A largely nonpolar helical surface with arginines around it poses a double problem: a binder must cover greasy side chains while accommodating positive charges nearby. That is the site on this target, a nucleoside phosphorylase domain-containing protein from Bradyrhizobium, and the binder is a three-helix miniprotein of 64 residues. Every structure and every effect on binding described here is computed, not measured.

Target sequence: MTLHVTVNDAQTGAPRCDVKAVIAVVGLAIEARIAGAPAMIAEGDRTAFDLRDAIRHGARGIISFGVCGGLDPKLRPGHIVIASSVFAAKDEAYPADLPWAEELIRMIPGASYSAIAGVASPMTSLEERRDFHGITGAVAADMESQIVARIASELRIPFSVCRVVLNPAHRKLPRAALIDIGPAGKPELRKIGRSLVQDPGQLPGLGRLAVDSVMAVMALRSAKRRLGAHFGFPHLCSRDRVPIPTRALETIATRA

Starting binder: MEDEEELEELADELYDLADTDFEGHYEAYQEFINKFLEDEEDVEYLSFDMTPYFEVYEIIEEKK

This is the structural model for those sequences.
């Protein structure tokens, strides 16, 4: 599902202080519902195109929002991480917008302020997780933050990350948990069922992961309530008689 | 706060049941999500996510 963000002032005629200028990028349908509009479920290269389009039409910030996997063995399901930087690879890093991150930390007491990995494929090996953590300092990993960081850097707008640990670093993911998410960010049940018939020894691990998921969803809901409709975005402009062009807003993103 | 401590205690119980009694785990999980999730669509999503796991479990138990 692709969301089109339109700057809309027609209902009130007033300055656009209440315009939603932040796009959330998520991985799952439930995360999109928690994030609210405008949220975008990541779909590979299509996500980059849709983000560029949203920014062209007035979006002023991108937040990577949802769950993640732990890399730091101290993080438990439900722990909230605010990114200091995003590692798209061990040697490719992007700083998050500092004013935005400071606001998120203030709004969510107990959240960690740390590096996050954004990778195209899950880190299923415990050794891979330890290695990535040791080299980069990243405490958690998701599959969408690299897209957010790269596009925000390209277009020079602020980005942030607010992710909740789902699976802890020390537990291997069952194979059925790695099955691709279908359209609209929902699990592909037939593929999951086939995996389970082939290897029912996965069931205890899937049961534990289901509990992790509840802990993470509750924490994500709590985070969204604290962050509000604009995800704590601090760069909302005061009302001017002359609107600020989108290109000028891109300059603000580089001051972090 | 009762809700955070109760959540942790019930979560720990469910983690243990996953290893020892998967049918009991599934039943307790359904009660857990209904108790702690306020949004009915979240409850539906997380309950639905467990359905294929329990269906496979039942098939395995019937073949013993």
């Amino acid at each position: 599902m692709t969301l089109h963000v339109t700057v809309n002032d027609a209902q009130t005629g007033a300055p656009r202080c209440d315009v939603k200028a932040v796009i959330a990028v998520v991985g799952l349908a439930i995360e999109a519902r928690i994030a609210g509009a405008p949220a975008m479920i990541a779909e590979g290269d299509r996500t980059a195109f849709d983000l560029r389009d949203a920014i062209r039409h007035g979006a002023r910030g991108i937040i990577s929002f949802g769950v993640c996997g732990g890399l730091d063995p101290k993080l438990r399901p439900g722990h909230i991480v605010i990114a200091s930087s995003v590692f798209a690879a061990k040697d490719e890093a992007y700083p998050a917008d500092l004013p935005w991150a400071e606001e998120l930390i203030r709004m969510i007491p107990g959240a960690s302020y740390s590096a996050i990995a954004g990778v195209a494929s899950p880190m299923t090996s415990l050794e891979e997780r330890r290695d990535f953590h040791g080299i980069t300092g990243a405490v958690a990993a998701d599959m969408e933050s690299q897209i957010v960081a790269r596009i925000a850097s390209e277009l020079r707008i602020p980005f942030s990350v607010c992710r909740v640990v789902l699976n802890p670093a020390h537990r291997k993911l069952p194979r059925a948990a790695l099955i691709d998410i279908g359209p609209a960010g929902k699990p592909e049940l037939r593929k999951i069922g086939r995996s389970l018939v082939q290897d029912p020894g996965q069931l205890p691990g899937l049961g534990r992961l289901a509990v992790d998921s509840v802990m993470a969803v509750m924490a994500l809901r709590s985070a969204k309530r604290r962050l509000g409709a604009h995800f704590g975005f601090p760069h909302l402009c005061s009302r001017d008689r002359v609107p600020i062009p989108t290109r000028a807003l891109e300059t603000i993103a580089t001051r972090a | 706060m009762e809700d955070e401590e109760e959540l942790e205690e019930l979560a720990d119980e469910l983690y243990d049941l996953a290893d020892t009694d998967f049918e009991g785990h599934y039943e307790a999980y359904q009660e857990f999500i209904n108790k702690f999730l306020e949004d009915e669509e979240d409850v539906e999503y997380l309950s639905f996510d467990m359905t294929p796991y329990f269906e496979v479990y039942e098939i395995i138990e019937e073949k013993k």

Each round swaps one or more residues in the parent, the best binder so far, and is judged against it.

## Round 1: position 45

Glutamate in place of Tyr45 has essentially no predicted effect on binding. The tyrosine, in the binder's third helix, rests on target Ile30. Glutamate keeps that contact, hydrogen-bonds to the Ile30 backbone and forms a salt bridge with target Arg33. These polar gains may merely offset the loss of the ring, and the parent is unchanged.

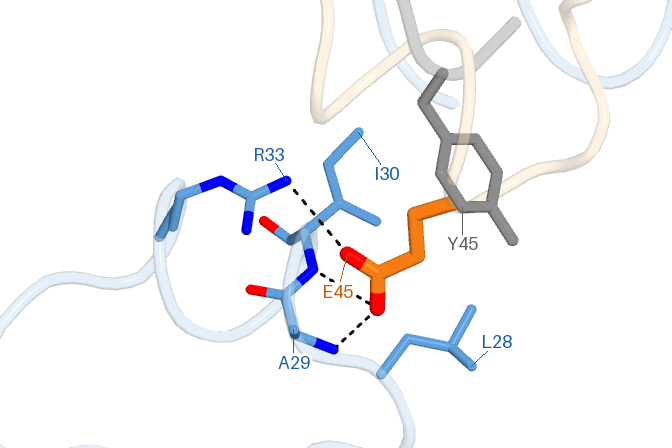
Glutamate (orange) in place of Tyr45 (gray) near target Ile30 and Arg33 (blue), with the old binder laid onto the new pose. Here and below, any dashes link polar atoms that lie close in one sampled model; the text counts only contacts that most of the models share.

## Round 2: position 32

With methionine in place of Phe32, predicted binding is far worse. The parent's ring, in the second helix, lies against target Val214, while the variant finds no reliable binding pose. Methionine is also nonpolar, so the shape and rigidity of the ring may be what matters. Phe32 stays.

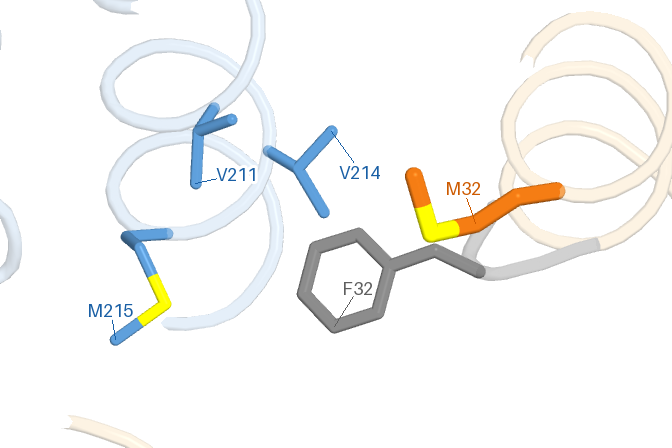
Methionine in place of Phe32, laid onto the parent's pose near target Val211, Val214 and Met215.

## Round 3: positions 11, 32 and 46

Consider valine in place of Ala11, methionine in place of Phe32 and phenylalanine in place of Leu46, which together sharply worsen predicted binding. In the parent, Ala11 grazes target Val211 and Met215, and Leu46 meets target Val214 and Val217. The variant cannot be placed with confidence and is dropped. Methionine at 32 is already damaging alone, so this says little about the other two swaps.

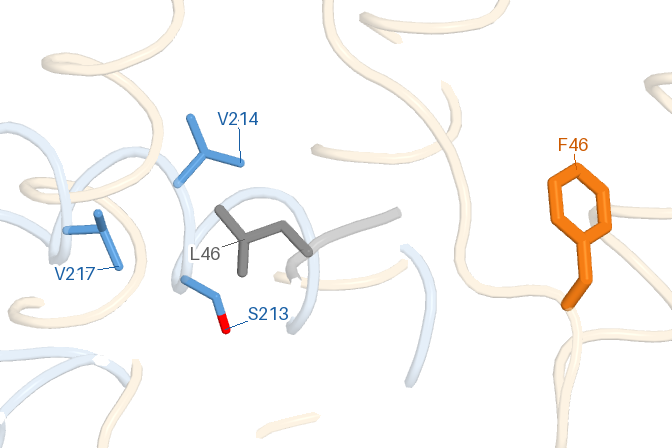
Phenylalanine in place of Leu46, laid onto the parent's pose near target Ser213, Val214 and Val217.

## Round 4: position 18

If you put valine in place of Ala18, predicted binding falls steeply. This first-helix alanine sits against target Pro204 and Gly207. Glycine has no side chain and lets a neighboring helix come very close, so there is probably no room for more than a methyl group. No dependable pose emerges, and Ala18 stays.

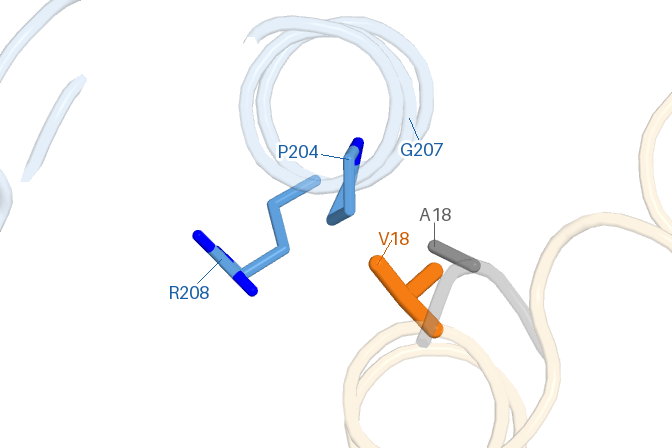
Valine in place of Ala18, near target Pro204, Gly207 and Arg208.

## Round 5: positions 14, 49 and 50

Isoleucine in place of Leu14, threonine in place of Asp49 and arginine in place of Met50 are strongly unfavorable in the prediction. The parent's Leu14 touches target Val211, Met50 touches target Ala210, and Asp49 has no steady partner. The variant's pose is uncertain. Reshaping one nonpolar contact or putting a charge into another could each be responsible, and none of the swaps is kept.

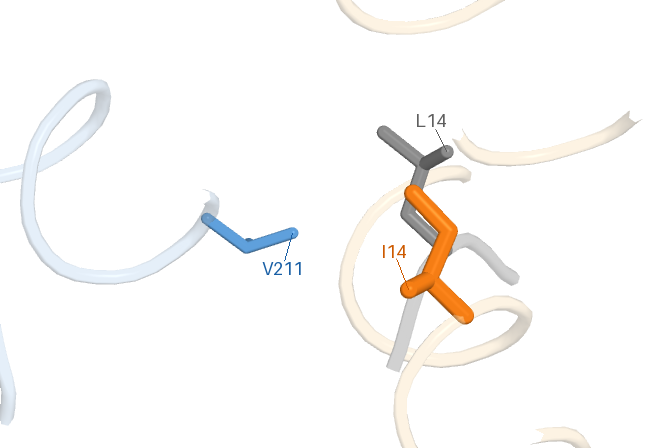
Isoleucine in place of Leu14, near target Val211.

## Round 6: position 22

With lysine in place of Phe22, binding is predicted to be much worse. The phenylalanine, in the second helix, covers target Leu203. Lysine still reaches Leu203 and also touches target Pro204, so lost contacts do not explain the drop. A thin, charged chain is probably a poor cover for this nonpolar patch. The parent stands.

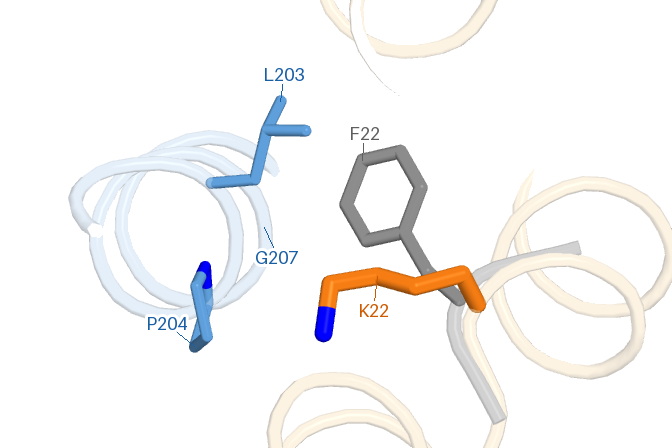
Lysine in place of Phe22, near target Leu203, Pro204 and Gly207.

## Round 7: positions 11, 29 and 49

Consider valine in place of Ala11, phenylalanine in place of Tyr29 and glutamine in place of Asp49, which together improve predicted binding. Val11 settles onto target Val211 and Met215, which alanine only brushes. Phe29 keeps the tyrosine's contacts with target Ala210 and Val214 and adds Val211. Gln49 reaches target Pro187, where aspartate has no lasting contact.

Elsewhere, binder Leu37 gains target Val214 and binder Val56 gains target Val197, while binder Leu7 loses target Met218. Fuller nonpolar coverage around Val211 is a plausible cause, though no single swap can take the credit. All three enter the new parent.

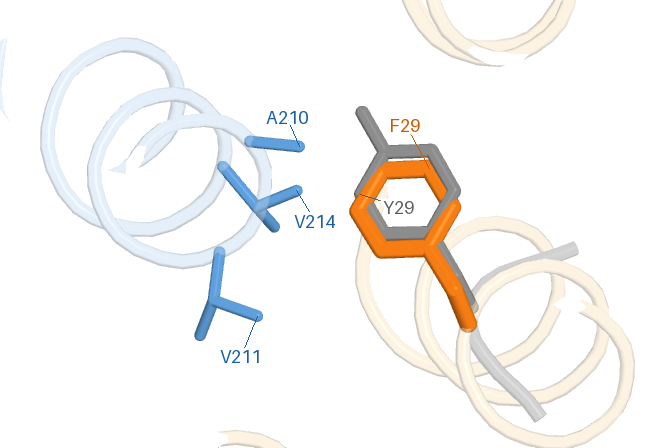
Phenylalanine in place of Tyr29, near target Ala210, Val211 and Val214.

## Round 8: positions 25, 32 and 56

If you put arginine in place of His25, isoleucine in place of Phe32 and tyrosine in place of Val56, expected binding drops heavily. The parent's His25 lies on target Gly207 and hydrogen-bonds to its backbone, Phe32 meets target Val214, and Val56 meets target Leu196 and Val197. The variant has no trustworthy pose and is set aside. Losing the ring at 32 is suspect after round 2, but the other swaps may contribute.

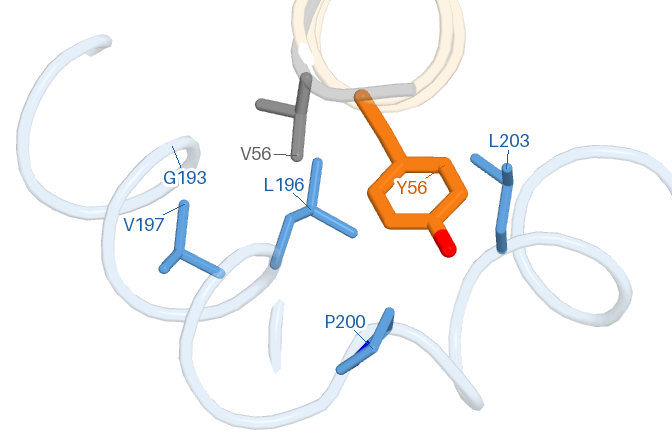
Tyrosine in place of Val56, near target Gly193, Leu196, Val197, Pro200 and Leu203.

## Round 9: position 16

Tyrosine in place of Asp16 has no appreciable effect on predicted binding. Neither side chain at this first-helix position makes steady contact with the target, which probably explains why so different a residue matters so little. The parent keeps Asp16.

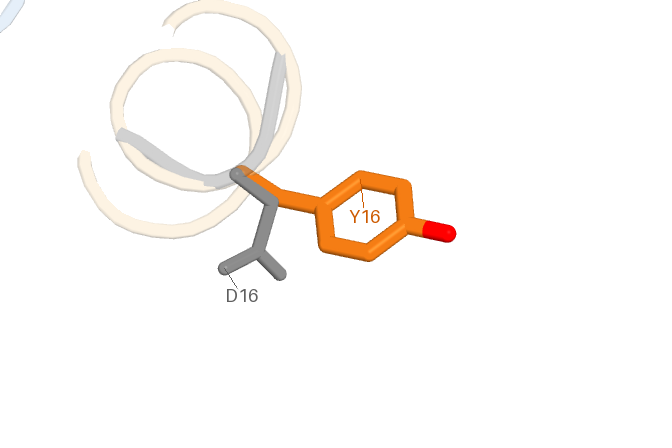
Tyrosine in place of Asp16, with no target residue close enough to be drawn.

## Round 10: position 41

With lysine in place of Glu41, modelled binding is far worse. The glutamate, early in the third helix, lies against target Arg33 and forms a salt bridge with it. Reversing the charge presumably turns attraction into repulsion, and no convincing pose remains. Glu41 is retained.

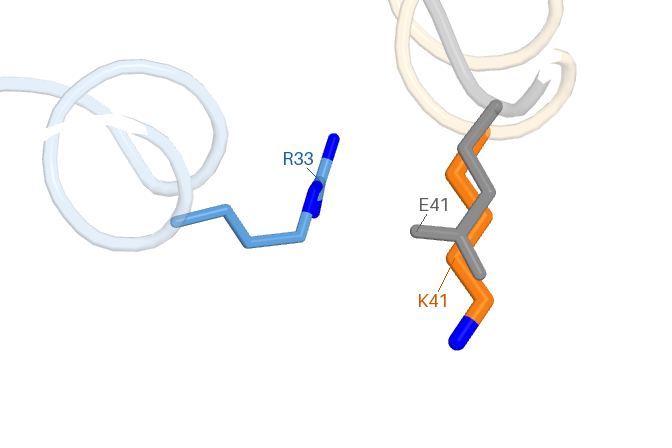
Lysine in place of Glu41, near target Arg33.

## Round 11: position 52

Consider phenylalanine in place of Pro52, which improves predicted binding. The proline, in the third helix, makes only glancing contact with target Leu189 and Leu196. The ring lies across target Leu189, Ile192 and Gly193, although binder Val56 loses its contact with target Val197. The gain probably comes from covering a nonpolar patch that proline leaves open, and removing a proline may also steady the helix. This variant becomes the parent.

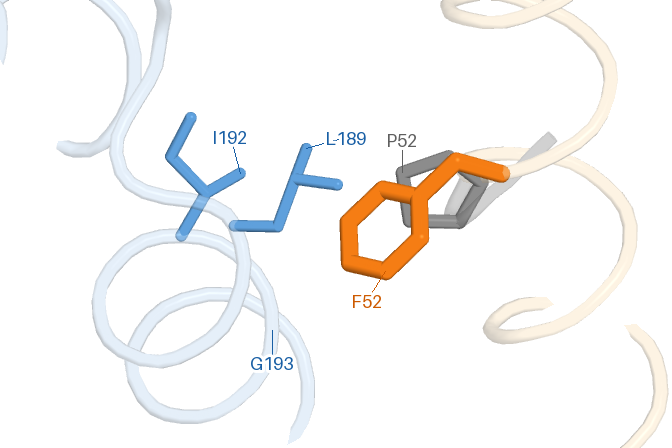
Phenylalanine in place of Pro52, near target Leu189, Ile192 and Gly193.

## Round 12: positions 15, 32 and 45

If you put arginine in place of Tyr15, isoleucine in place of Phe32 and tryptophan in place of Tyr45, predicted binding goes down sharply. The parent's Tyr15 rests on target Arg208 and Val211 and hydrogen-bonds to target Asp212, while Phe32 and Tyr45 meet target Val214 and Ile30, respectively. The variant cannot be positioned reliably and is discarded. Arginine might be repelled by Arg208, but the ring at 32 is also gone, so the blame cannot be assigned.

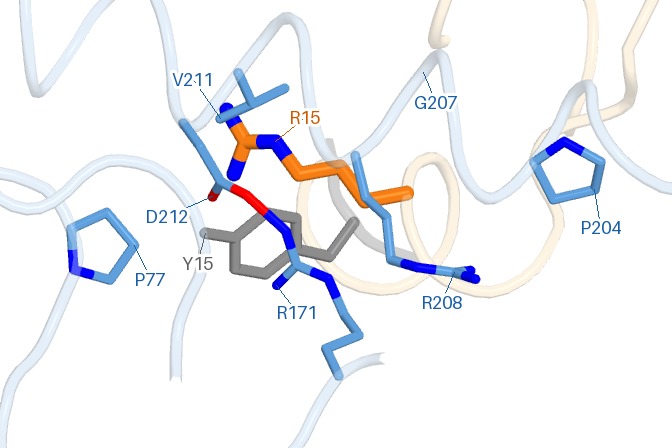
Arginine in place of Tyr15, laid onto the parent's pose near target Arg208, Val211 and Asp212.

## Round 13: position 45

Glutamate in place of Tyr45, now in the current parent, has next to no predicted effect. Like tyrosine it touches target Ile30, and it adds a salt bridge to target Arg33, this time without the backbone hydrogen bond. Binder Glu41 and Asp42 already pair with Arg33, so another acid may have little to offer. Tyr45 stays.

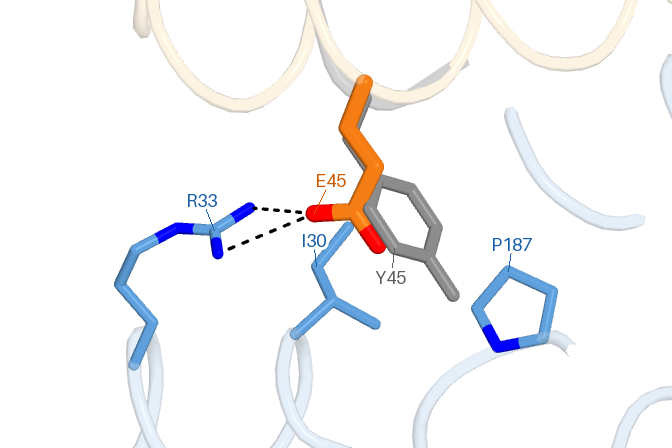
Glutamate in place of Tyr45, near target Ile30, Arg33 and Pro187.

## Round 14: position 18

With glutamate in place of Ala18, binding is expected to be far worse. Alanine's close fit against target Pro204 and Gly207 gives way to an uncertain pose, even though target Arg208 is nearby as a possible charge partner. A branched nonpolar residue and a longer acidic one both fare badly here, which points to a size limit. The parent is unchanged.

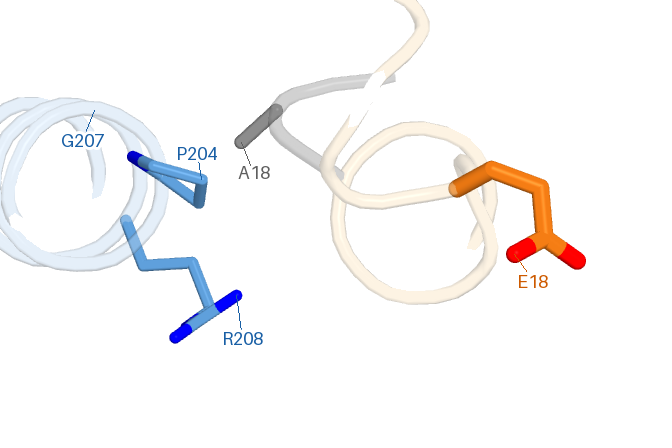
Glutamate in place of Ala18, laid onto the parent's pose near target Pro204, Gly207 and Arg208.

## Round 15: positions 14, 19 and 45

Consider valine in place of Leu14, tryptophan in place of Asp19 and tryptophan in place of Tyr45, which together greatly worsen predicted binding. The swaps shorten the side chain on target Val211, remove the acid that pairs with target Arg208 and enlarge the ring on target Ile30. With no reliable pose, their effects cannot be separated, and none is carried forward.

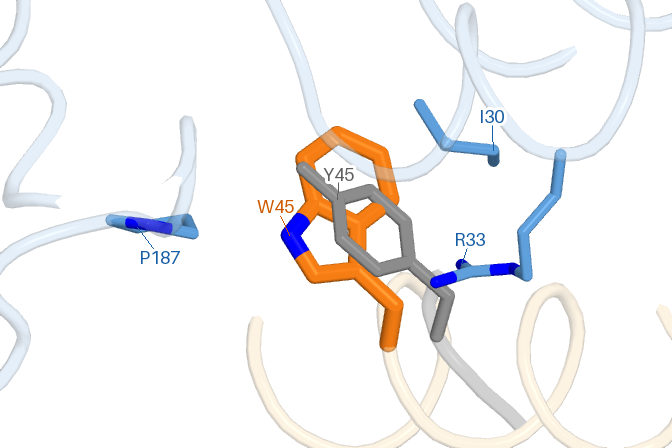
Tryptophan in place of Tyr45, near target Ile30, Arg33 and Pro187.

## Round 16: position 14

If you put glycine in place of Leu14, predicted binding falls a long way. Glycine removes the side chain that covers target Val211 and may loosen the first helix, and the pose becomes uncertain. The variants with isoleucine or valine here also do poorly, consistent with a need for leucine's shape, though both carry other swaps. Leu14 stays.

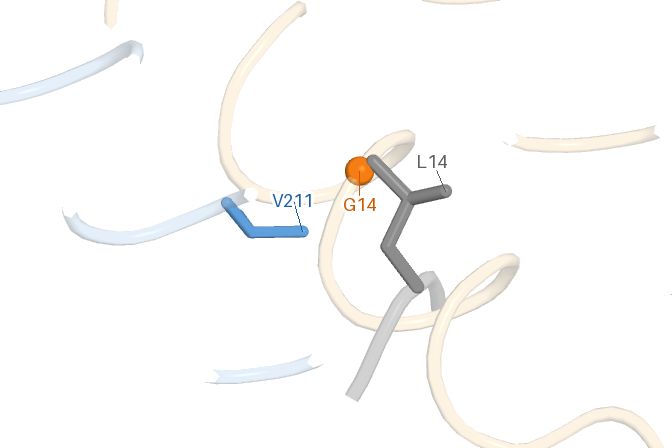
Glycine in place of Leu14, near target Val211.

## The resulting design

The best design is the parent from round 11, carrying Val11, Phe29, Gln49 and Phe52. Its predicted binding is far better than that of the starting binder, and its interface is modelled with confidence.

Final binder: MEDEEELEELVDELYDLADTDFEGHYEAFQEFINKFLEDEEDVEYLSFQMTFYFEVYEIIEEKK

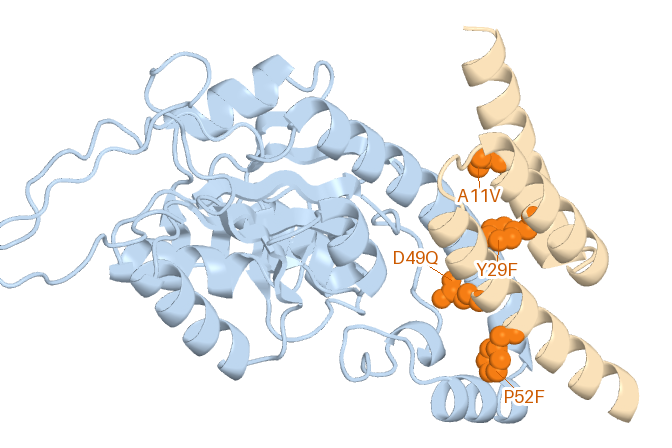
The whole final complex, with the target pale blue, the binder pale orange and the side chains that differ from the start as orange spheres.

## What this target wants

The predictions favor close nonpolar coverage of the target helix bearing Val211 and Val214. Binder Leu14 and Phe32 are each sensitive to a single swap, and Val11 and Phe29 fill out that surface, though their support comes only as a group with Gln49, whose Pro187 contact is not evident in the final model. Aromatic rings are favored at binder position 22, over target Leu203, and at 52, over target Leu189, Ile192 and Gly193. Position 18 is best kept as alanine, opposite target Pro204 and Gly207.

At the charged edges, the predictions favor an acid at binder position 41, facing target Arg33. Binder Asp19, Asp39 and Asp42 also pair with target arginines, and Tyr15 and His25 supply hydrogen bonds, but none is tested alone. Position 45 accepts tyrosine or glutamate, and position 16 aspartate or tyrosine. The swaps to avoid, by these predictions, are those that add bulk at 18, strip the side chain at 14, remove the ring at 22 or 32, or place a positive charge at 41.